The target is a tail assembly chaperone: MANPIKGEIAFDADGTPYKLVFDFNAIVAIEEEFDIKMEDLGEVMGAKASSFRKVFQIGLQRFHDDVTEEEAGDIITAVGTAEASQLITRAFQASFPATEAGNTNARPQKAKGRRTG

The starting binder is a nanobody, numbered sequentially along its chain: QVQLVETGGGLVQTGGSLRLSCKASGRTFYLYTMGWFRQAPGKERDFVAKIDPFGLSTTYADSVKGRFTISRDNASNMVYLLMNNLKPEDTAVYYCAATRGPSRSLFYESDYEYWGQGTQVTVSS

Predicted complex (target, then binder):
């Protein structure tokens, strides 16, 4: 593979090449599936294997629209859960570079008098 | 169960940079929210930064925002804290911490289940 283009991440599973990307349609699909805020998605995927698998399947849909949930699970097994989780992380970071790292919705140190900007 | 080992501490001049690393043992690193805390002499362990299990959401204490960056690599079971523009008040023992489960607070020592032994960061004037 040459280089990632606009948030796609290339990988192989059992000799088959795949591309993972979380484009806008993937975000819509995630929101429709889980009814959660995107900042909570990492914890949701960490809590339930079915959520992890579904997000992985959604990330494959742009380039592999015929991959079923069960097949996505087989791909995760083939690459391993640690690698699959890192692939998701890389794909999200590539599509949504941090806008501003920050203490949003946090409660530490009596969060008061804070300004954005 | 997770065992955590921090490395990368040391002595650095004001304005300098340092990257701390935390190696986590175990097969299920991706299940954990990871955090960095620090403890100056005579003080409690204070929250520095946290990162969710897949690295999709990060949160920082106000005192380090814009200067520190937390990241993770689930393939190698690593968490990092990149510290730029260091100040004498950043001098502390830095601890890596881990916990499971959906929680929104995770800003206090009591919220985390597993801890490393810490690495010293000293920022000289």
């Amino acid at each position: 593979m040459a280089n990632p283009i606009k948030g796609e991440i290339a990988f192989d599973a059992d000799g088959t090449p795949y591309k993972l990307v979380f484009d806008f349609n993937a975000i819509v699909a995630i929101e429709e599936e889980f009814d959660i805020k995107m900042e909570d998605l990492g914890e949701v995927m960490g809590a339930k294997a079915s959520s992890f698998r579904k997000v992985f399947q959604i990330g494959l849909q742009r380039f592999h629209d015929d991959v079923t949930e069960e097949e996505a699970g087989d791909i995760i097994t083939a690459v391993g859960t640690a690698e699959a989780s890192q692939l998701i992380t890389r794909a999200f970071q590539a599509s949504f570079p941090a806008t501003e790292a920050g203490n949003t919705n946090a409660r530490p140190q009596k969060a008061k008098g804070r300004r954005t900007g | 169960q997770v065992q955590l080992v921090e490395t990368g501490g040391g002595l650095v001049q004001t304005g300098g940079s340092l990257r701390l690393s935390c190696k986590a043992s175990g097969r299920t690193f991706y299940l954990y929210t990871m955090g960095w805390f620090r403890q100056a002499p005579g003080k409690e362990r204070d929250f520095v930064a946290k990162i969710d299990p897949f690295g999709l959401s990060t949160t920082y204490a106000d005192s380090v925002k814009g200067r520190f960056t937390i990241s993770r690599d689930n393939a190698s079971n690593m968490v990092y804290l990149l510290m730029n523009n260091l100040k004498p008040e950043d001098t502390a023992v830095y601890y890596c911490a881990a916990t499971r489960g959906p929680s929104r607070s995770l800003f206090y020592e009591s919220d985390y289940e597993y801890w490393g032994q810490g690495t010293q960061v000293t920022v000289s004037s």

All structures and binding outcomes here come from computation, not from measurement.

Step 1. In the binder's CDR3, Arg104 grazes target Glu43, while Ser105 has no steady contact. Do R104M and S105G together sacrifice predicted binding strength?

Result: Yes, predicted strength falls, and no reliable pose emerges. Losing a positive charge near Glu43 or loosening the loop could be responsible. The starting design remains the parent.

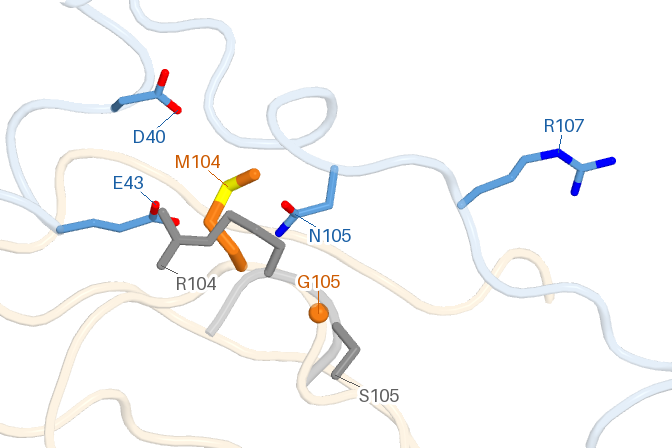
R104M and S105G near target Asp40 and Glu43, with old side chains gray, new ones orange and target residues blue. Throughout, dashed lines are the polar contacts of just the one model drawn; only those that persist from model to model count as bonds in the text.

Step 2. Binder Asp52, in CDR2, rests against target Gly42. Does D52L, combined with R104Y, compromise predicted recognition?

Result: Yes, predicted recognition suffers badly. The model cannot place this variant confidently, so neither mutation can be singled out. Both are dropped.

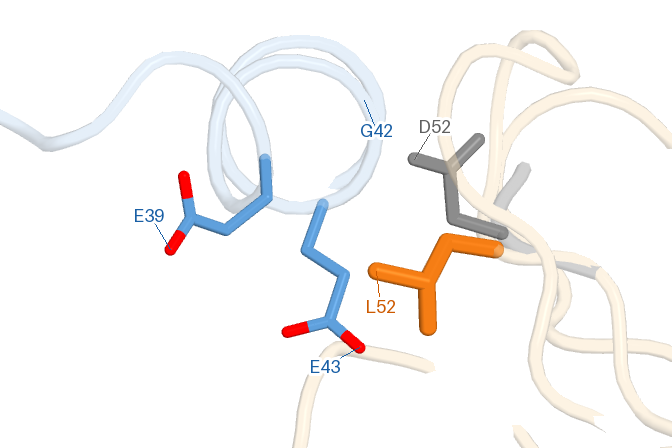
D52L, overlaid on the parent's pose, with target Glu39, Gly42 and Glu43.

Step 3. Glu109 in CDR3 makes no consistent contact with the target. What happens to predicted binding with E109P?

Result: Predicted binding stays put. Proline makes no steady contact either, which probably explains the indifference. The parent stays.

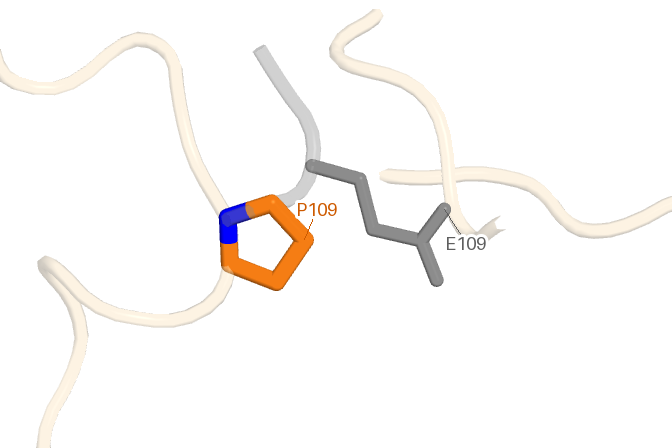
E109P, with no target residue close enough to draw.

Step 4. Leu31 in CDR1 only brushes target Gly46. Does L31S affect how the binder is predicted to bind?

Result: It seems to: predicted binding improves greatly. Ser31 settles against Gly46, although binder Leu56 loses contact with target Gly42. Glycine leaves the helix backbone exposed, and a small side chain probably approaches it more easily. This variant becomes the parent.

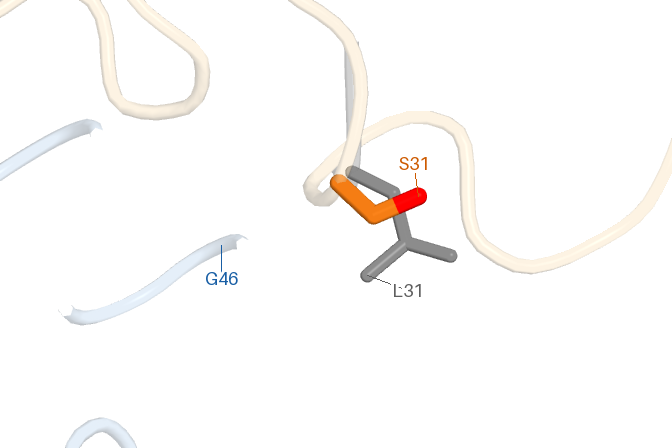
L31S beside target Gly46.

Step 5. Tyr30 in CDR1 lies against target Phe52, Thr81 and Ser85, and binder Asp52 against Gly42. Suppose Y30H and D52N were present. Would the model expect a poorer binder?

Result: Yes, a much poorer one is expected, with no dependable pose. Histidine may cover tyrosine's patch less well, but either mutation could be at fault. Neither is kept.

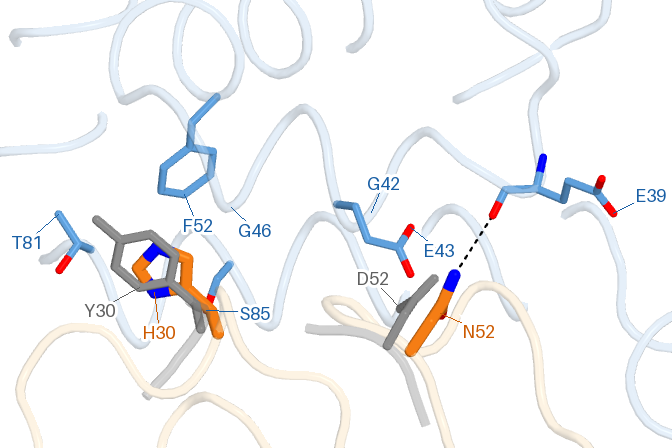
Y30H and D52N with target Gly42, Phe52, Thr81 and Ser85.

Step 6. Ser57 in CDR2 lightly touches target Glu39, Asn103 and Asn105, and Phe107 in CDR3 leans on target Arg107. Do S57N and F107A sacrifice predicted strength?

Result: Yes, predicted strength drops sharply. Asn57 hydrogen-bonds to the Glu39 backbone, but Ala107 has no steady contact. The pose moves, pulling binder Asp52 and Phe54 off Gly42 and binder Pro53 off Gly46. These losses may outweigh the new bond, and the parent stays.

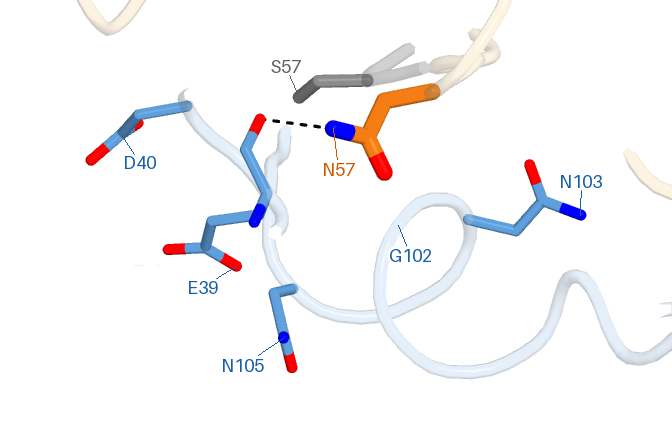
S57N near target Glu39, Asn103 and Asn105.

Step 7. Thr58 in CDR2 skims target Gly102, Asn103 and Asn105, while Gly101 in CDR3 has no stable contact. Do T58H and G101N compromise predicted recognition?

Result: No, predicted recognition is essentially unaffected. His58 skims the same stretch plus Thr104, Asn101 finds no partner, and binder Tyr108 picks up target Arg114. Such peripheral contacts appear to add little, and the pair is not retained.

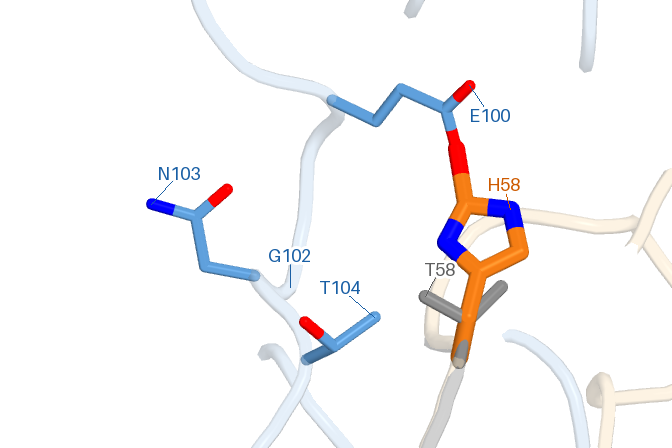
T58H near target Gly102, Asn103 and Thr104.

Step 8. Binder Asp52 sits on target Gly42, and Pro102 in CDR3 grazes target Glu43. What happens to predicted binding with D52R and P102S?

Result: Predicted binding decreases steeply. Arg52 forms salt bridges with target Asp40 and Glu43 and hydrogen-bonds to the Glu39 backbone, while Ser102 loses touch. In the shifted pose, binder Pro53 leaves Gly46, and framework Asn74 switches its hydrogen bond from target Ser85 to Thr89. Complementary charge may not compensate for a disturbed fit. The parent stays.

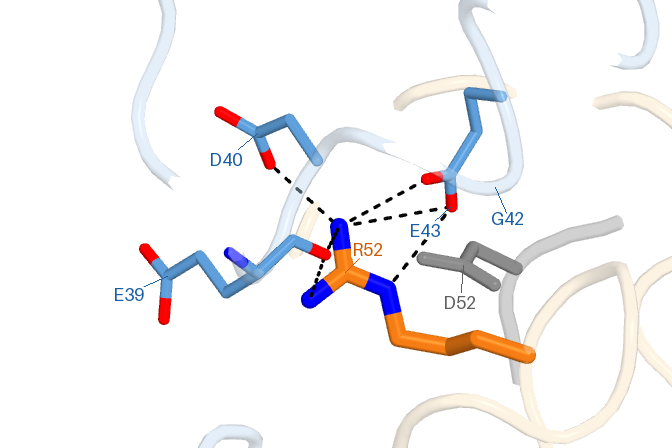
D52R with target Glu39, Asp40, Gly42 and Glu43.

Step 9. Arg27 in CDR1 has no steady target contact, and binder Pro102 just reaches Glu43. Do R27L and P102G affect predicted binding?

Result: They seem to: predicted binding improves. Neither new residue gains a contact, but the pose shifts and binder Ser31 hydrogen-bonds to the backbone of target Gly46, while binder Tyr108 leaves target Ala111. The gain may come from this reseating, though neither mutation alone can be credited. Both join L31S in the new parent.

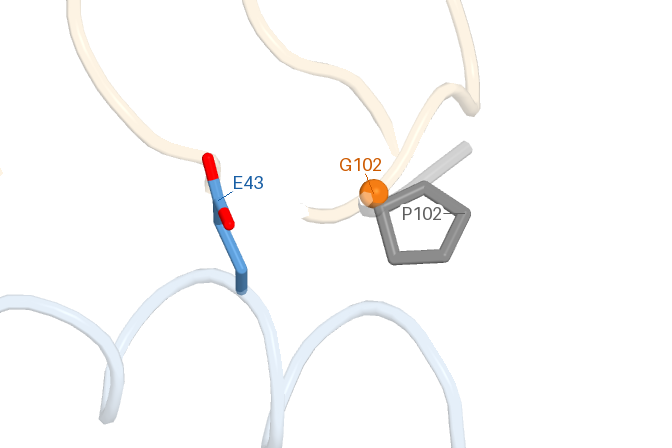
P102G near target Glu43, with the old binder overlaid on the new pose.

Step 10. Thr33 in CDR1 makes glancing contact with target Glu43. Suppose T33S were present. Would the binder be predicted to be poorer?

Result: No, it is predicted to be about as good. The pose adjusts, Ser33 hydrogen-bonds to Glu43, and binder Phe107 meets target Arg107. The new bond may merely replace bonds to water. The parent stays.

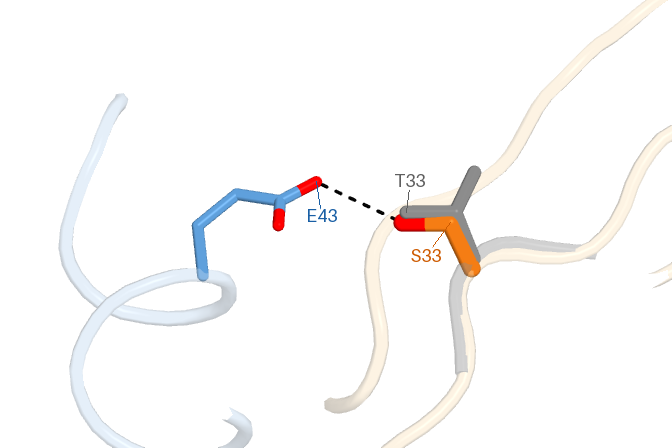
T33S beside target Glu43, with the old binder overlaid on the new pose.

Step 11. Gly55 in CDR2 brushes target Gln93. Does G55N sacrifice predicted strength?

Result: Yes, predicted strength declines. Asn55 makes a backbone hydrogen bond to Gln93, and the shifted binder gains contacts elsewhere, but its Asp52 loses target Gly42. Glycine may allow a loop shape that larger residues disturb. The mutation is dropped.

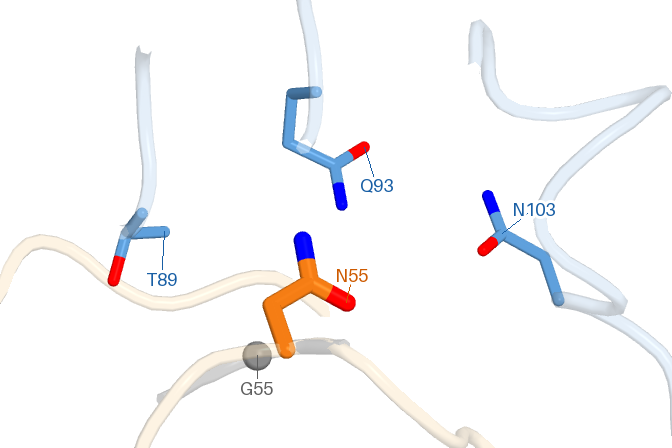
G55N near target Thr89 and Gln93, with the old binder overlaid on the new pose.

Step 12. Pro53 in CDR2 covers target Gly42, Glu43 and Gly46, while binder Ser57 grazes Glu39. Do P53N and S57N compromise predicted recognition?

Result: Yes, predicted recognition is severely compromised. Asn53 retains only Gly42, although Asn57 again bonds to the Glu39 backbone. As the pose changes, binder Tyr30 trades Thr81 for Gly46, and binder Asp52 leaves Gly42. Losing proline's compact ring is a plausible cause, but this pair does not isolate it. Neither is kept.

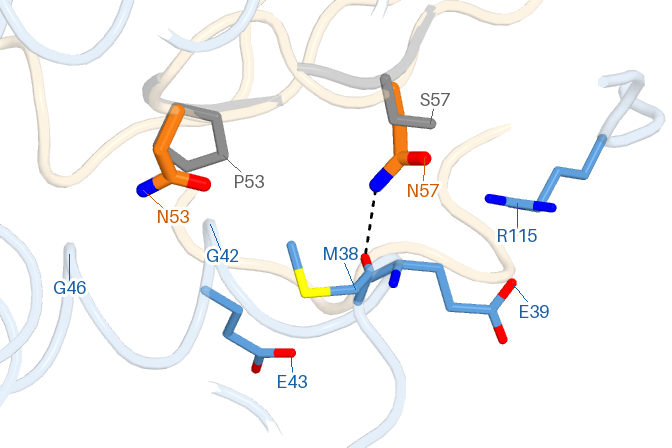
P53N and S57N with target Glu39, Gly42, Glu43 and Gly46, the old binder overlaid on the new pose.

Step 13. Phe54 in CDR2 nestles among target Gly42, Met45, Phe52, Ser85 and Ile88, and its backbone hydrogen-bonds to Thr89. What happens to predicted binding with F54L?

Result: Predicted binding decreases greatly. Leu54 keeps the hydrogen bond but misses target Phe52 and Ile88, and the shift takes binder Leu56 off Leu41. Leucine is hydrophobic too, but apparently too short to fill this pocket. The parent stays.

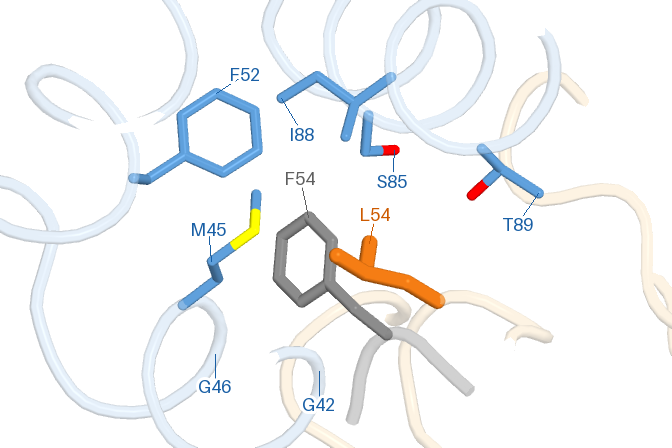
F54L among target Met45, Phe52, Ser85, Ile88 and Thr89.

Step 14. Binder Pro53 lies across target Gly42, Glu43 and Gly46. Does P53H on its own affect predicted binding?

Result: It seems to: predicted binding weakens greatly. His53 misses Gly46, and the displaced binder loses Tyr30's contact with Thr81, Asp52's with Gly42 and Asn74's hydrogen bond to Ser85. As with asparagine, this suggests that proline's size and rigidity suit the helix surface. Proline is retained.

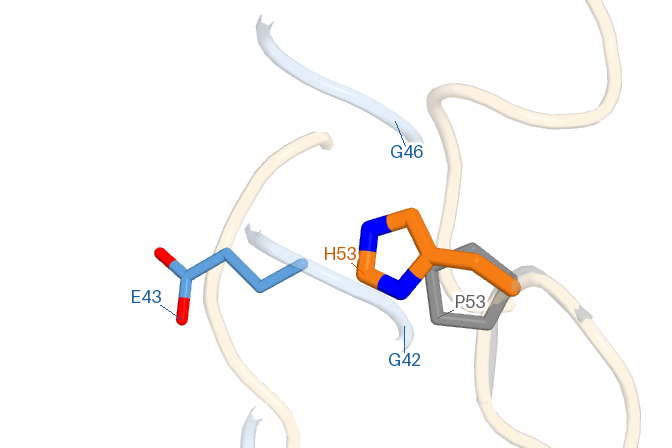
P53H with target Gly42, Glu43 and Gly46, the old binder overlaid on the new pose.

Step 15. Binder Gly55 and Gly102 lightly touch target Gln93 and Glu43, respectively. Suppose G55D and G102L were present. Would the model expect a poorer binder?

Result: Yes, a far poorer one is expected, and its pose is uncertain. This fits a preference for glycine at position 55, though Leu102 may contribute. Both are discarded.

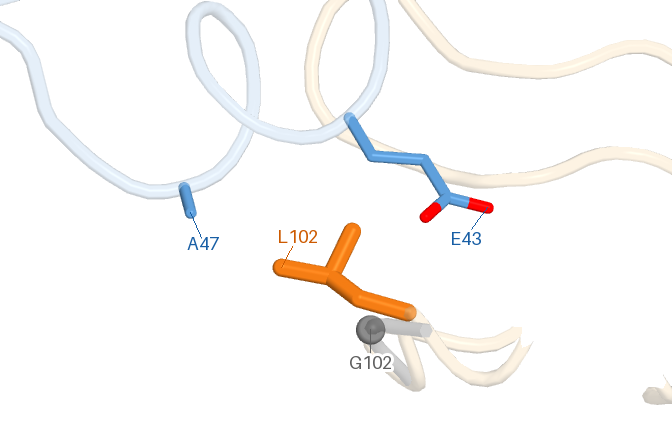
G102L, overlaid on the parent's pose, near target Glu43 and Ala47.

Step 16. Ser103 in CDR3 has no regular target contact. Does S103N sacrifice predicted strength?

Result: No, predicted strength is preserved. The pose shifts and Asn103 grazes target Asp40 and Glu43, probably too lightly to matter. The parent stays.

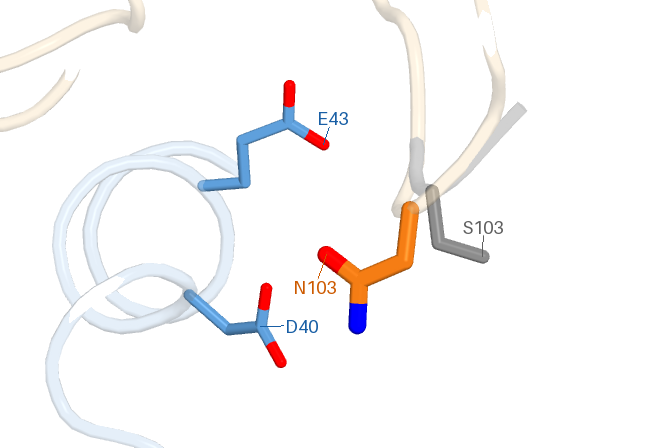
S103N near target Asp40 and Glu43, with the old binder overlaid on the new pose.

Step 17. Leu56 in CDR2 presses on target Leu41 and Phe92, and binder Ser57 brushes Glu39. Do L56I and S57A compromise predicted recognition?

Result: No, predicted recognition is about the same. Despite a shift in pose, Ile56 keeps both hydrophobic partners, and Ala57 rests on Glu39. Similar side-chain sizes probably preserve the fit. The pair is not carried forward.

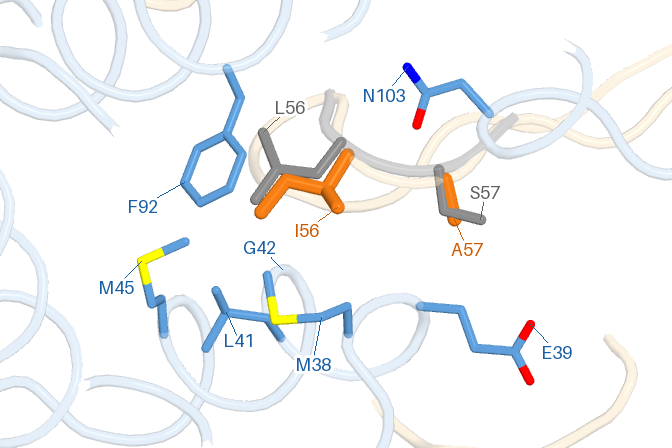
L56I and S57A with target Glu39, Leu41 and Phe92, the old binder overlaid on the new pose.

The best design overall is the parent from step 9, carrying R27L, L31S and P102G. It has a confidently modelled interface and is predicted to bind far better than the starting design.

Its sequence is: QVQLVETGGGLVQTGGSLRLSCKASGLTFYSYTMGWFRQAPGKERDFVAKIDPFGLSTTYADSVKGRFTISRDNASNMVYLLMNNLKPEDTAVYYCAATRGGSRSLFYESDYEYWGQGTQVTVSS

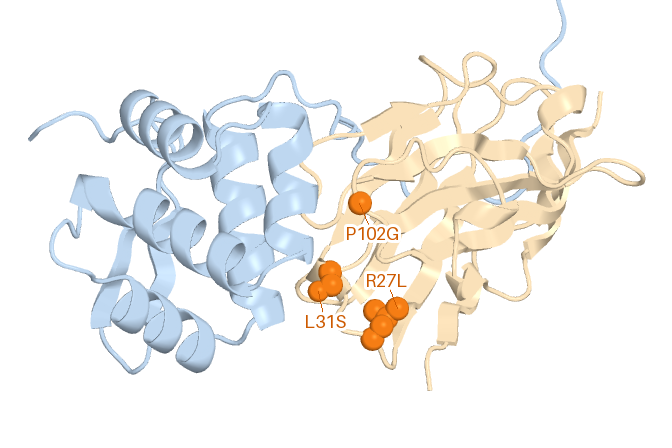
The final complex, with the target pale blue, the binder pale orange and the R27L, L31S and P102G side chains as orange spheres.

The predictions favor a close fit of CDR1 and CDR2 against the target's helices. At binder position 54, they favor an aromatic ring that reaches target Phe52 and Ile88. Next to the exposed backbone at target Gly42 and Gly46, they favor compact residues: serine at binder position 31 and proline at 53, with glycine at 55 nearby. Position 56 suits leucine or isoleucine against target Leu41 and Phe92. Binder Tyr30 covers target Phe52, Thr81 and Ser85, and framework Asn74 and Ala75 add contacts around Ser85 and Gln86, though none of these three was mutated alone.

The predictions disfavor shrinking binder Phe54 or replacing Pro53 or Gly55. Variants that replace Asp52 or Arg104, or put asparagine at 57, also fare poorly, but always alongside another mutation. Above all, they argue against gaining a hydrogen bond or salt bridge at the cost of the snug fit over target Gly42 and Gly46.